Designing a nanobody against a Streptomyces sigma-70 region 2 protein

How can a nanobody grip a surface where greasy side chains lie right beside charged ones? Covering the former sheds water favorably, while burying the latter is costly without a polar partner. That is the problem at this largely helical site on an RNA polymerase sigma-70 region 2 domain-containing protein from an unclassified Streptomyces. All structures and binding effects here are predicted by computation, not measured.

Target: MSSLTPDHAEARAQLELVFSKTYDLVLLTLTRLTAGDHAKAADLAEKVFVAAGHEYAHRTPGQWATWLRKTAGRVYDEDFLESCGVQP

Starting nanobody: DVQLVESGGGSVQAGGSLRLSCAASGKSISTYLMGWFRQAPGKEREGVAAGSSYYGFTYYADSVKGRFTVSLDNAENTVYLQMNSLKPEDTALYYCAARPLGLPVSPGILDFFYWGQGTQVTVSS

Predicted structure:
Amino acid sequence: MSSLTPDHAEARAQLELVFSKTYDLVLLTLTRLTAGDHAKAADLAEKVFVAAGHEYAHRTPGQWATWLRKTAGRVYDEDFLESCGVQP
Amino acid sequence: DVQLVESGGGSVQAGGSLRLSCAASGKSISTYLMGWFRQAPGKEREGVAAGSSYYGFTYYADSVKGRFTVSLDNAENTVYLQMNSLKPEDTALYYCAARPLGLPVSPGILDFFYWGQGTQVTVSS
Repeated sequence: MSSLTPDHAEARAQLELVFSKTYDLVLLTLTRLTAGDHAKAADLAEKVFVAAGHEYAHRTPGQWATWLRKTAGRVYDEDFLESCGVQP
Repeated sequence: DVQLVESGGGSVQAGGSLRLSCAASGKSISTYLMGWFRQAPGKEREGVAAGSSYYGFTYYADSVKGRFTVSLDNAENTVYLQMNSLKPEDTALYYCAARPLGLPVSPGILDFFYWGQGTQVTVSS
């Protein structure tokens, strides 16, 4: 069972409001990082938005786009490190 | 270009400790994914630890987790590997490596782009 504080619920709602505009950005970023491996890019994009669902800071749409682009890079680099035999 | 120079290797008895250093020059380590790798004779090179001061994470191979600690010092532009509770199976040539953050995959195998010459660690029983 999951419950959100009112402040967390508000932050989540703000992300959902801009989701359709930010999803394409994340997928484009990851498609470039994976050199056109669309299946891999989609899997990593899912991880990005899972991470976003735990992010409760309030952000403008532009600040969300910046955060999501950085997070896409982080998720990609973490996936690369796991292929090198290391874990968090 | 970033140039990497490892130091701190040596011989130590099992249970002992060593601290490896990787001094970087040319570019700030804050713009790279930094890693430690090792290769024992007759074995493939394997990842040991990695980190990024930009993302704020550290990663470890299961075989060294809890015994080794990677740290990044942006002011000294140096990456460290503190190795405690050393075992004979840790004997290897240890390399520092760097990969630019957010670099797109080119077709083919992704790898770390810049490598040091390596520093030998020998652990005797």

Numbering runs sequentially along each chain rather than following an antibody scheme, and CDR1 to CDR3 are the binding loops. Every mutation is in the binder. Each round is compared with the template, the best design so far, and its mutations are kept only if it comes out ahead.

1. What follows from tyrosine 55 to asparagine in CDR2, with arginine 99 to lysine and leucine 103 to tyrosine in CDR3? Result: The variant is predicted to bind much more weakly, with no reliable pose. In the template, Tyr55 lies against the target's Lys70, Gly73, Arg74 and Asp77, hydrogen-bonding to Asp77 and the helix backbone. Asparagine is probably too short to do both jobs, though the other mutations may contribute.

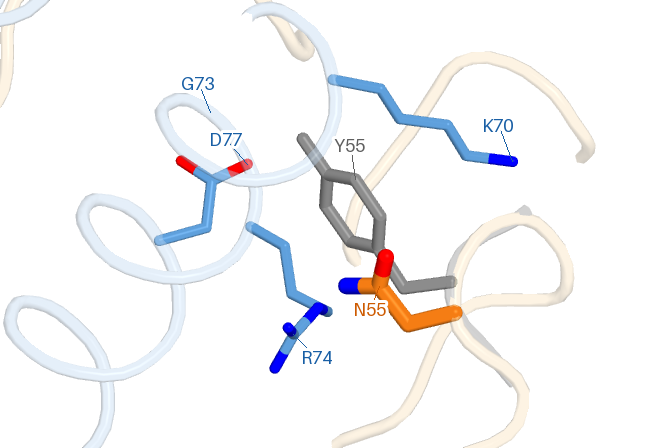
Tyrosine 55 to asparagine near Lys70, Gly73, Arg74 and Asp77, with the old side chain gray, the new one orange and target residues blue. Here and below, any dashes link polar atoms that lie close in one sampled model; the text goes by what most predictions agree on, which may be fewer bonds.

2. How do alanine 50 to leucine, tyrosine 59 to methionine and leucine 110 to tryptophan fare? Result: They come out far behind in the prediction, and placement becomes uncertain. In CDR2, little Ala50 already touches the target's Leu81, so leucine may crowd it. Tyr59 covers the target's Glu78, Leu81 and Val86 to Pro88, a spread that flexible methionine may hold poorly.

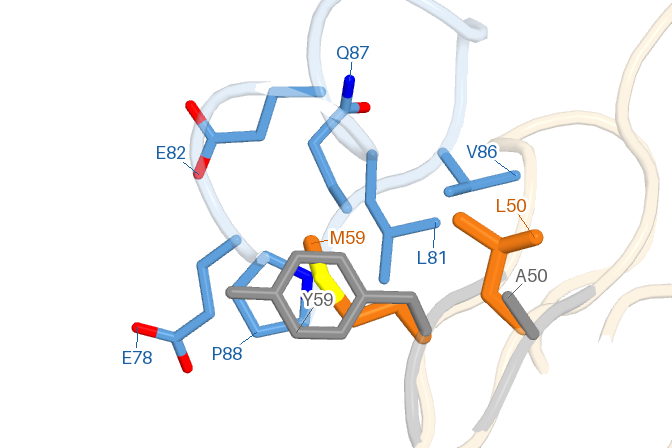
Tyrosine 59 to methionine and alanine 50 to leucine near target Glu78, Leu81 and Val86 to Pro88.

3. What about leucine 110 to asparagine and aspartate 111 to serine, both in CDR3? Result: The pair is computed to be unfavorable, leaving no dependable pose. The original residues only graze the target's Phe80, so contacts do not explain the loss. They may help shape the loop.

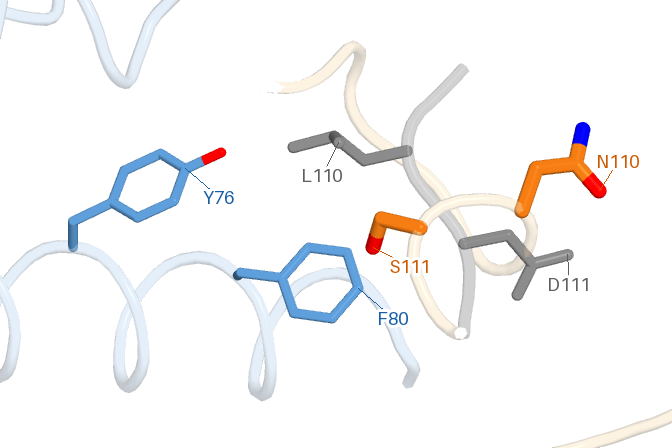
Leucine 110 to asparagine and aspartate 111 to serine near target Tyr76 and Phe80.

4. What is the effect of leucine 33 to arginine in CDR1, with valine 105 to leucine and aspartate 111 to glutamate? Result: The variant underperforms badly in silico and cannot be placed confidently. The binder's Leu33 rests on the target's Asp77, Phe80 and Leu81. Arginine might pair with the aspartate, but would also bring charge into a greasy patch, one plausible cause.

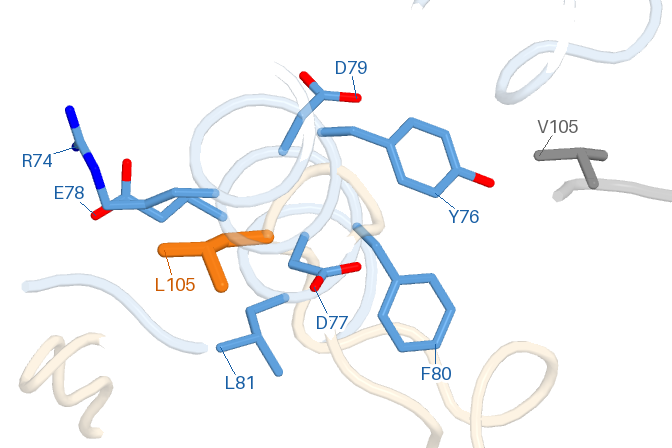
Valine 105 to leucine near target Tyr76, Asp77 and Phe80.

5. How does CDR3 respond to arginine 99 to tyrosine, proline 104 to methionine and valine 105 to isoleucine? Result: Predicted binding is far weaker, and the pose is unresolved. The template sets Arg99 on the target's Phe80, Pro104 on its Leu33 and Val105 on its Tyr76. Losing proline's rigidity, or arginine's fit against an aromatic ring, could unsettle this arrangement.

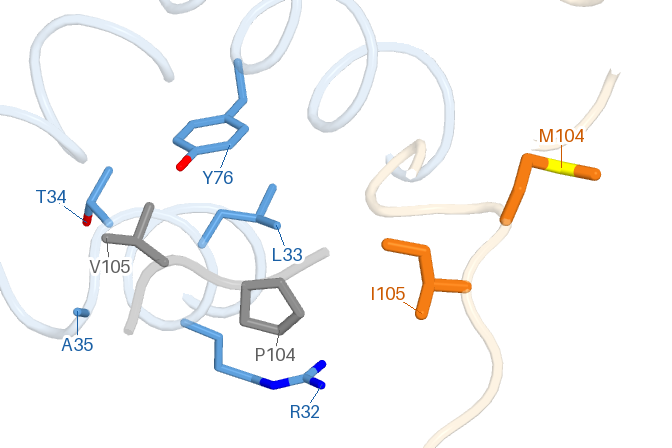
Valine 105 to isoleucine and proline 104 to methionine near target Leu33, Thr34 and Tyr76.

6. Where do phenylalanine 57 to tryptophan, leucine 110 to phenylalanine and phenylalanine 112 to leucine lead? Result: They are computed to be strongly unfavorable, with no trustworthy pose. Phe57 in CDR2 fits against the target's Arg74, Glu78 and Leu81, while Phe112 in CDR3 covers its Phe80 and Leu81. All the replacements are hydrophobic, suggesting that shape matters as well as greasiness.

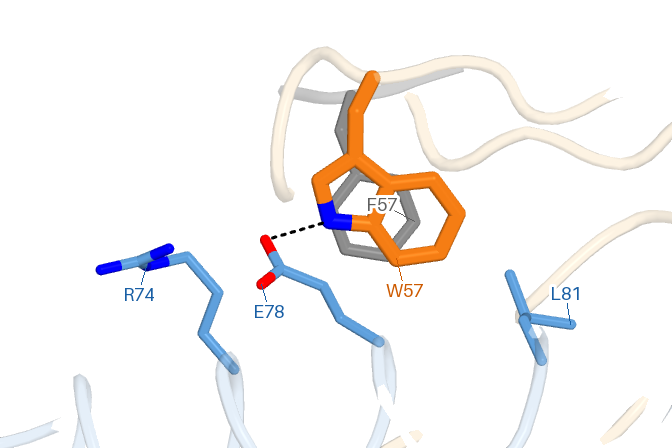
Phenylalanine 57 to tryptophan near target Arg74, Glu78 and Leu81.

7. What comes of tyrosine 55 to isoleucine and threonine 58 to lysine in CDR2? Result: The prediction puts them far behind, without a credible placement. Isoleucine cannot reproduce the side-chain hydrogen bonding of Tyr55. Thr58 merely brushes the target's Pro88, making position 55 the likelier cause.

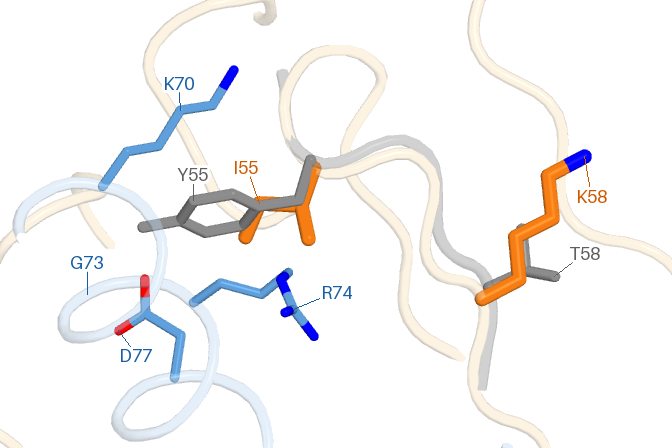
Tyrosine 55 to isoleucine and threonine 58 to lysine, with target Lys70, Gly73, Arg74 and Asp77.

8. What happens with serine 53 to threonine and valine 105 to tyrosine? Result: The variant performs about the same in silico, so the template stays. Neither residue at CDR2 position 53 keeps steady contact. Tyr105 trades valine's packing on the target's Tyr76 for packing on its Thr34 and a hydrogen bond between backbones with its Leu33, apparently an even exchange.

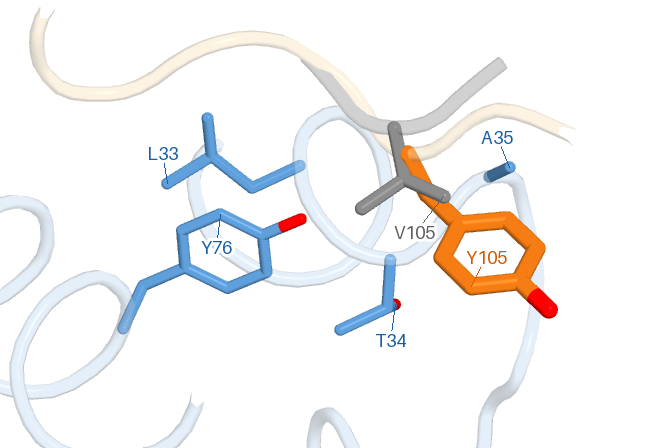
Valine 105 to tyrosine near target Leu33, Thr34, Ala35 and Tyr76.

9. What if valine 105 to tyrosine accompanies leucine 33 to isoleucine and glycine 102 to methionine? Result: This variant is predicted to bind more tightly and becomes the template. Tyr105 again bonds to the backbone of the target's Leu33, and now packs on its Thr34 and Ala35 and makes a backbone hydrogen bond to its Tyr76.

Met102 in CDR3 covers the target's Gly73, whose lack of a side chain leaves room, and its backbone bonds to Asp77. The binder's Ile33 keeps the target's Asp77 and Leu81 but releases Phe80, while Tyr54 gains a backbone hydrogen bond to the target's Lys70. Given round 8, the benefit probably needs more than Tyr105.

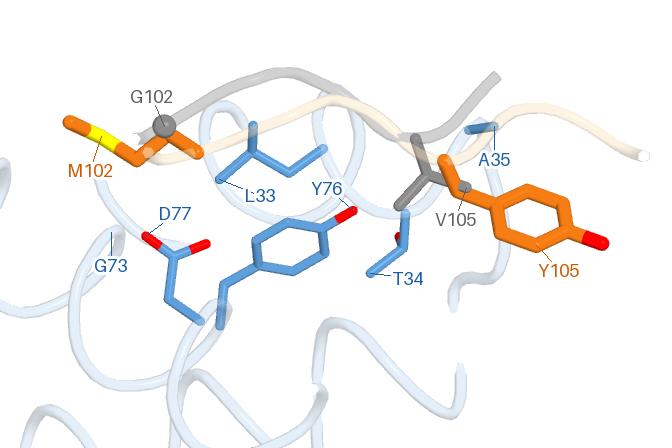
Valine 105 to tyrosine and glycine 102 to methionine near target Leu33 to Ala35, Gly73, Tyr76 and Asp77.

10. How do methionine 102 to glycine, tyrosine 105 to valine and aspartate 111 to glutamate compare? Result: They come out behind in the prediction. Gly102 keeps the bond to the target's Asp77 but uncovers Gly73, Val105 has no lasting contact, and Tyr54 loses its new bond. The binder gains an Arg99 salt bridge to Asp77 and Phe37 packing on the target's Cys84, apparently too little compensation. Since Ile33 remains, the larger side chains at 102 and 105 seem useful together.

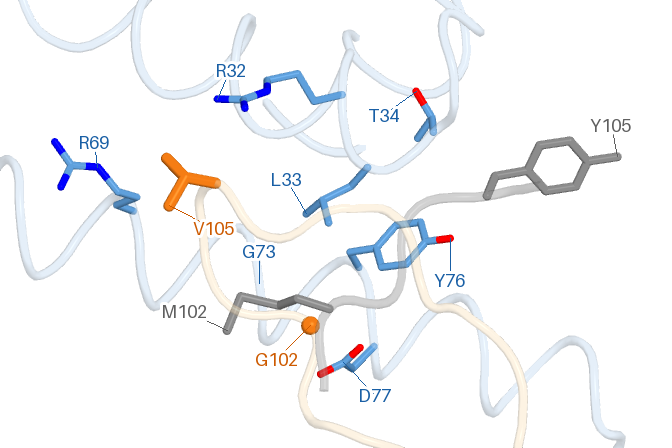
Methionine 102 to glycine and tyrosine 105 to valine near target Leu33, Thr34, Gly73, Tyr76 and Asp77.

11. What do leucine 101 to serine, proline 104 to arginine and leucine 110 to isoleucine do? Result: The variant underperforms by a wide margin in silico. Arg104 loses proline's hold on the target's Leu33. Its neighbors let go too: Met102 of the target's Gly73, Leu103 of its Tyr76 and Tyr105 of its Leu33 backbone. Although Ile110 reaches Tyr76 and other contacts appear, the pattern suggests a less well seated CDR3.

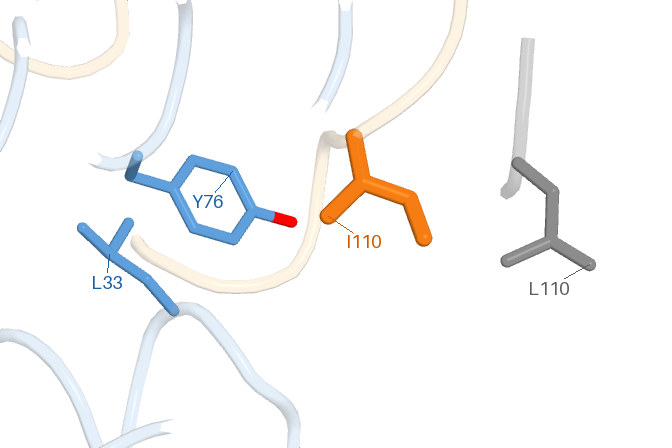
Leucine 110 to isoleucine with target Leu33 and Tyr76.

12. How does CDR2 take tyrosine 55 to glutamine, phenylalanine 57 to tyrosine and tyrosine 59 to asparagine? Result: The set is computed to be highly unfavorable, and no convincing pose emerges. The original rings cover the target from Lys70 to its tail. Amides can hydrogen-bond but offer much less flat surface, which may explain the loss.

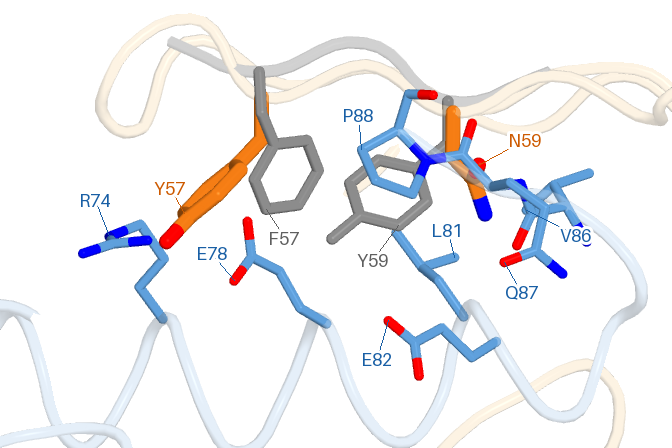
Tyrosine 59 to asparagine and phenylalanine 57 to tyrosine near target Arg74, Glu78, Leu81 and Val86 to Pro88.

13. What follows from tyrosine 59 to histidine and aspartate 111 to arginine? Result: The pair outperforms the template in silico and replaces it. His59 retains packing on the target's Glu78, Leu81, Val86, Gln87 and Pro88 but loses the hydrogen bond to Glu78, which thus seems dispensable. Arg111, like aspartate, only skims the target's Phe80. Contacts do not explain the gain, though added positive charge may suit this acidic helix.

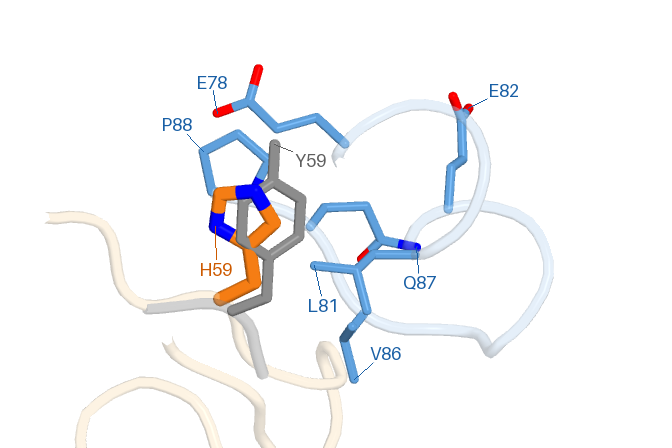
Tyrosine 59 to histidine near target Glu78, Leu81 and Val86 to Pro88.

14. What about tyrosine 55 to threonine and phenylalanine 112 to tryptophan? Result: Much weaker binding is predicted, with the placement in doubt. Threonine keeps a hydroxyl but probably cannot carry it to the target's Asp77. Tryptophan may also be too bulky where Phe112 meets the target's Phe80 and Leu81.

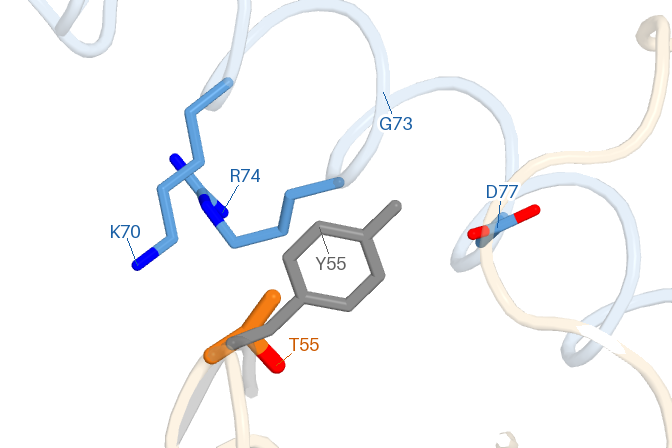
Tyrosine 55 to threonine near target Lys70, Gly73, Arg74 and Asp77.

15. How do tyrosine 55 to valine, arginine 99 to isoleucine and proline 104 to leucine fare? Result: They fall far behind in the prediction, which settles on no clear pose. The template's contacts with the target's Asp77, Phe80 and Leu33 are all disturbed at once. Aliphatic replacements lack tyrosine's hydroxyl, arginine's reach and proline's stiffness, and any of these could matter.

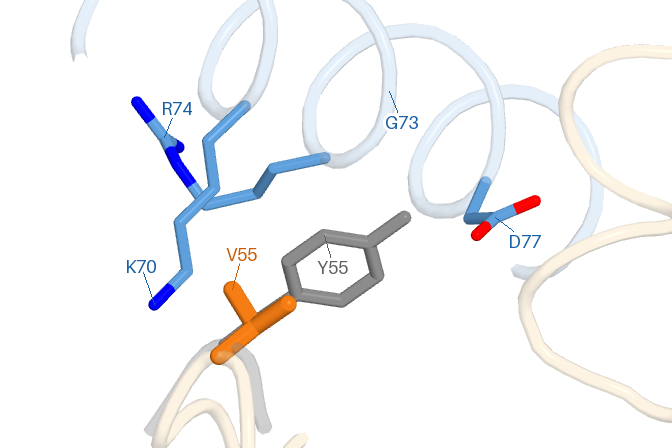
Tyrosine 55 to valine near target Lys70, Gly73, Arg74 and Asp77.

16. What is the effect of arginine 99 to tyrosine and tyrosine 105 to phenylalanine? Result: The effect is computed to be very unfavorable, with no secure pose. Tyr105 hydrogen-bonds through its backbone, which phenylalanine shares. Suspicion therefore falls on removing Arg99 from the target's Phe80, as in round 5, although the lost hydroxyl cannot be excluded.

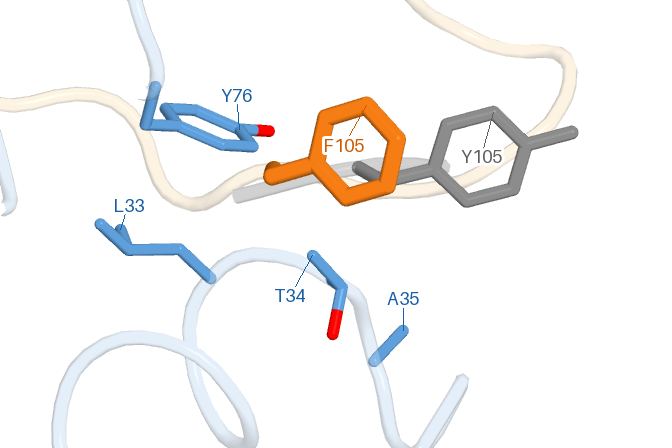
Tyrosine 105 to phenylalanine near target Leu33, Thr34, Ala35 and Tyr76.

17. What comes of tyrosine 55 to asparagine with leucine 101 to methionine? Result: The variant underperforms severely in silico, and its position is uncertain. Leu101 in CDR3 has only glancing contact with the target's Asp77, and methionine is a mild substitute. This points to the missing Tyr55 ring and hydroxyl, without isolating them.

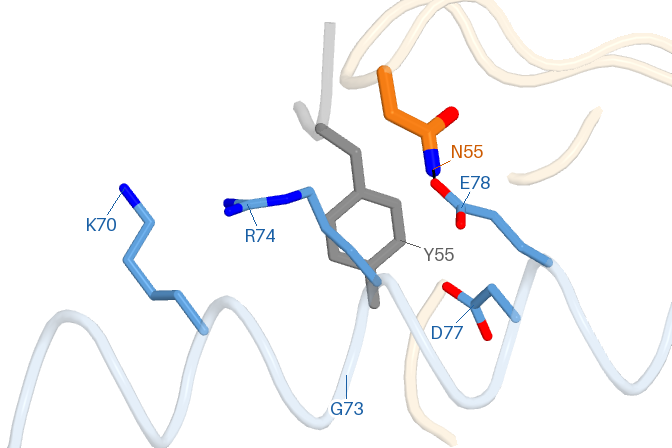
Tyrosine 55 to asparagine near target Lys70, Gly73, Arg74, Asp77 and Glu78.

18. Where do tyrosine 54 to arginine and phenylalanine 112 to proline lead? Result: The variant is predicted to bind far more weakly, in a shifted pose. Arg54 gives up tyrosine's packing and backbone bond at the target's Lys70, perhaps through charge repulsion. Pro112 leaves the target's Phe80 and Leu81. The binder's Phe113 moves onto Phe80, apparently an inadequate substitute.

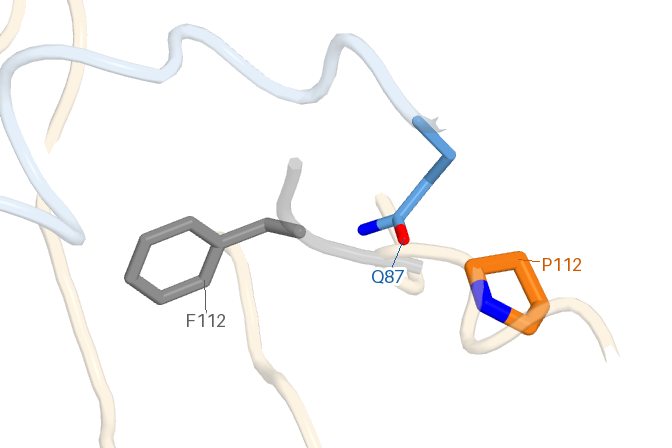
Phenylalanine 112 to proline with target Gln87.

19. What happens with isoleucine 33 to valine, tyrosine 55 to arginine and leucine 103 to lysine? Result: They come out far behind in the prediction, lacking a reliable pose. Arg55 could pair with the target's Asp77 but would sit beside its positive Lys70 and Arg74. Shorter Val33 may also loosen packing on the target's Leu81, and Lys103 brings charge to a position that bonds to its Tyr76.

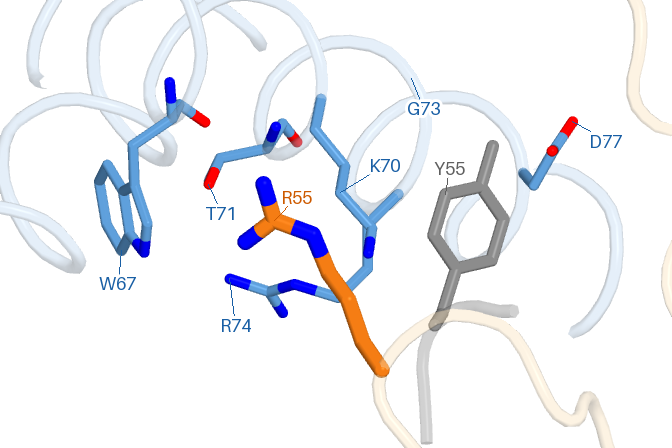
Tyrosine 55 to arginine near target Lys70, Gly73, Arg74 and Asp77.

The best design overall comes from round 13, carrying Ile33, Met102 and Tyr105 from round 9 plus His59 and Arg111. It is predicted to bind far more tightly than the start, with moderate confidence in the modelled interface.

Final nanobody: DVQLVESGGGSVQAGGSLRLSCAASGKSISTYIMGWFRQAPGKEREGVAAGSSYYGFTHYADSVKGRFTVSLDNAENTVYLQMNSLKPEDTALYYCAARPLMLPYSPGILRFFYWGQGTQVTVSS

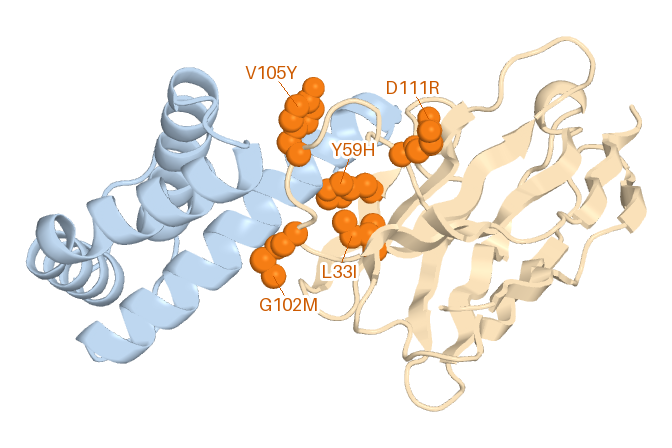
The final complex, with the target pale blue, the binder pale orange and side chains that differ from the start as orange spheres.

What does this target want? The predictions favor CDR2 rings along its helix and tail: Tyr54 at Lys70, Tyr55 packing and hydrogen-bonding around Gly73 and Asp77, Phe57 between Arg74 and Leu81, and a ring such as His59 reaching Pro88. Framework Tyr60 and Lys65 add hydrogen bonds to the backbone of that tail. The target's Phe80 and Leu81 suit a close-fitting cover from the binder's Ile33, small Ala50, Phe112 and Arg99. In CDR3, Met102 over the target's Gly73, rigid Pro104 on its Leu33 and Tyr105 at its Thr34 and Ala35 are favored together.

The predictions argue against replacing Tyr55, Arg99, Pro104 or Phe112, changing the seemingly peripheral Leu110, or placing charge at binder position 33. Because every round combines mutations, these preferences remain inferences.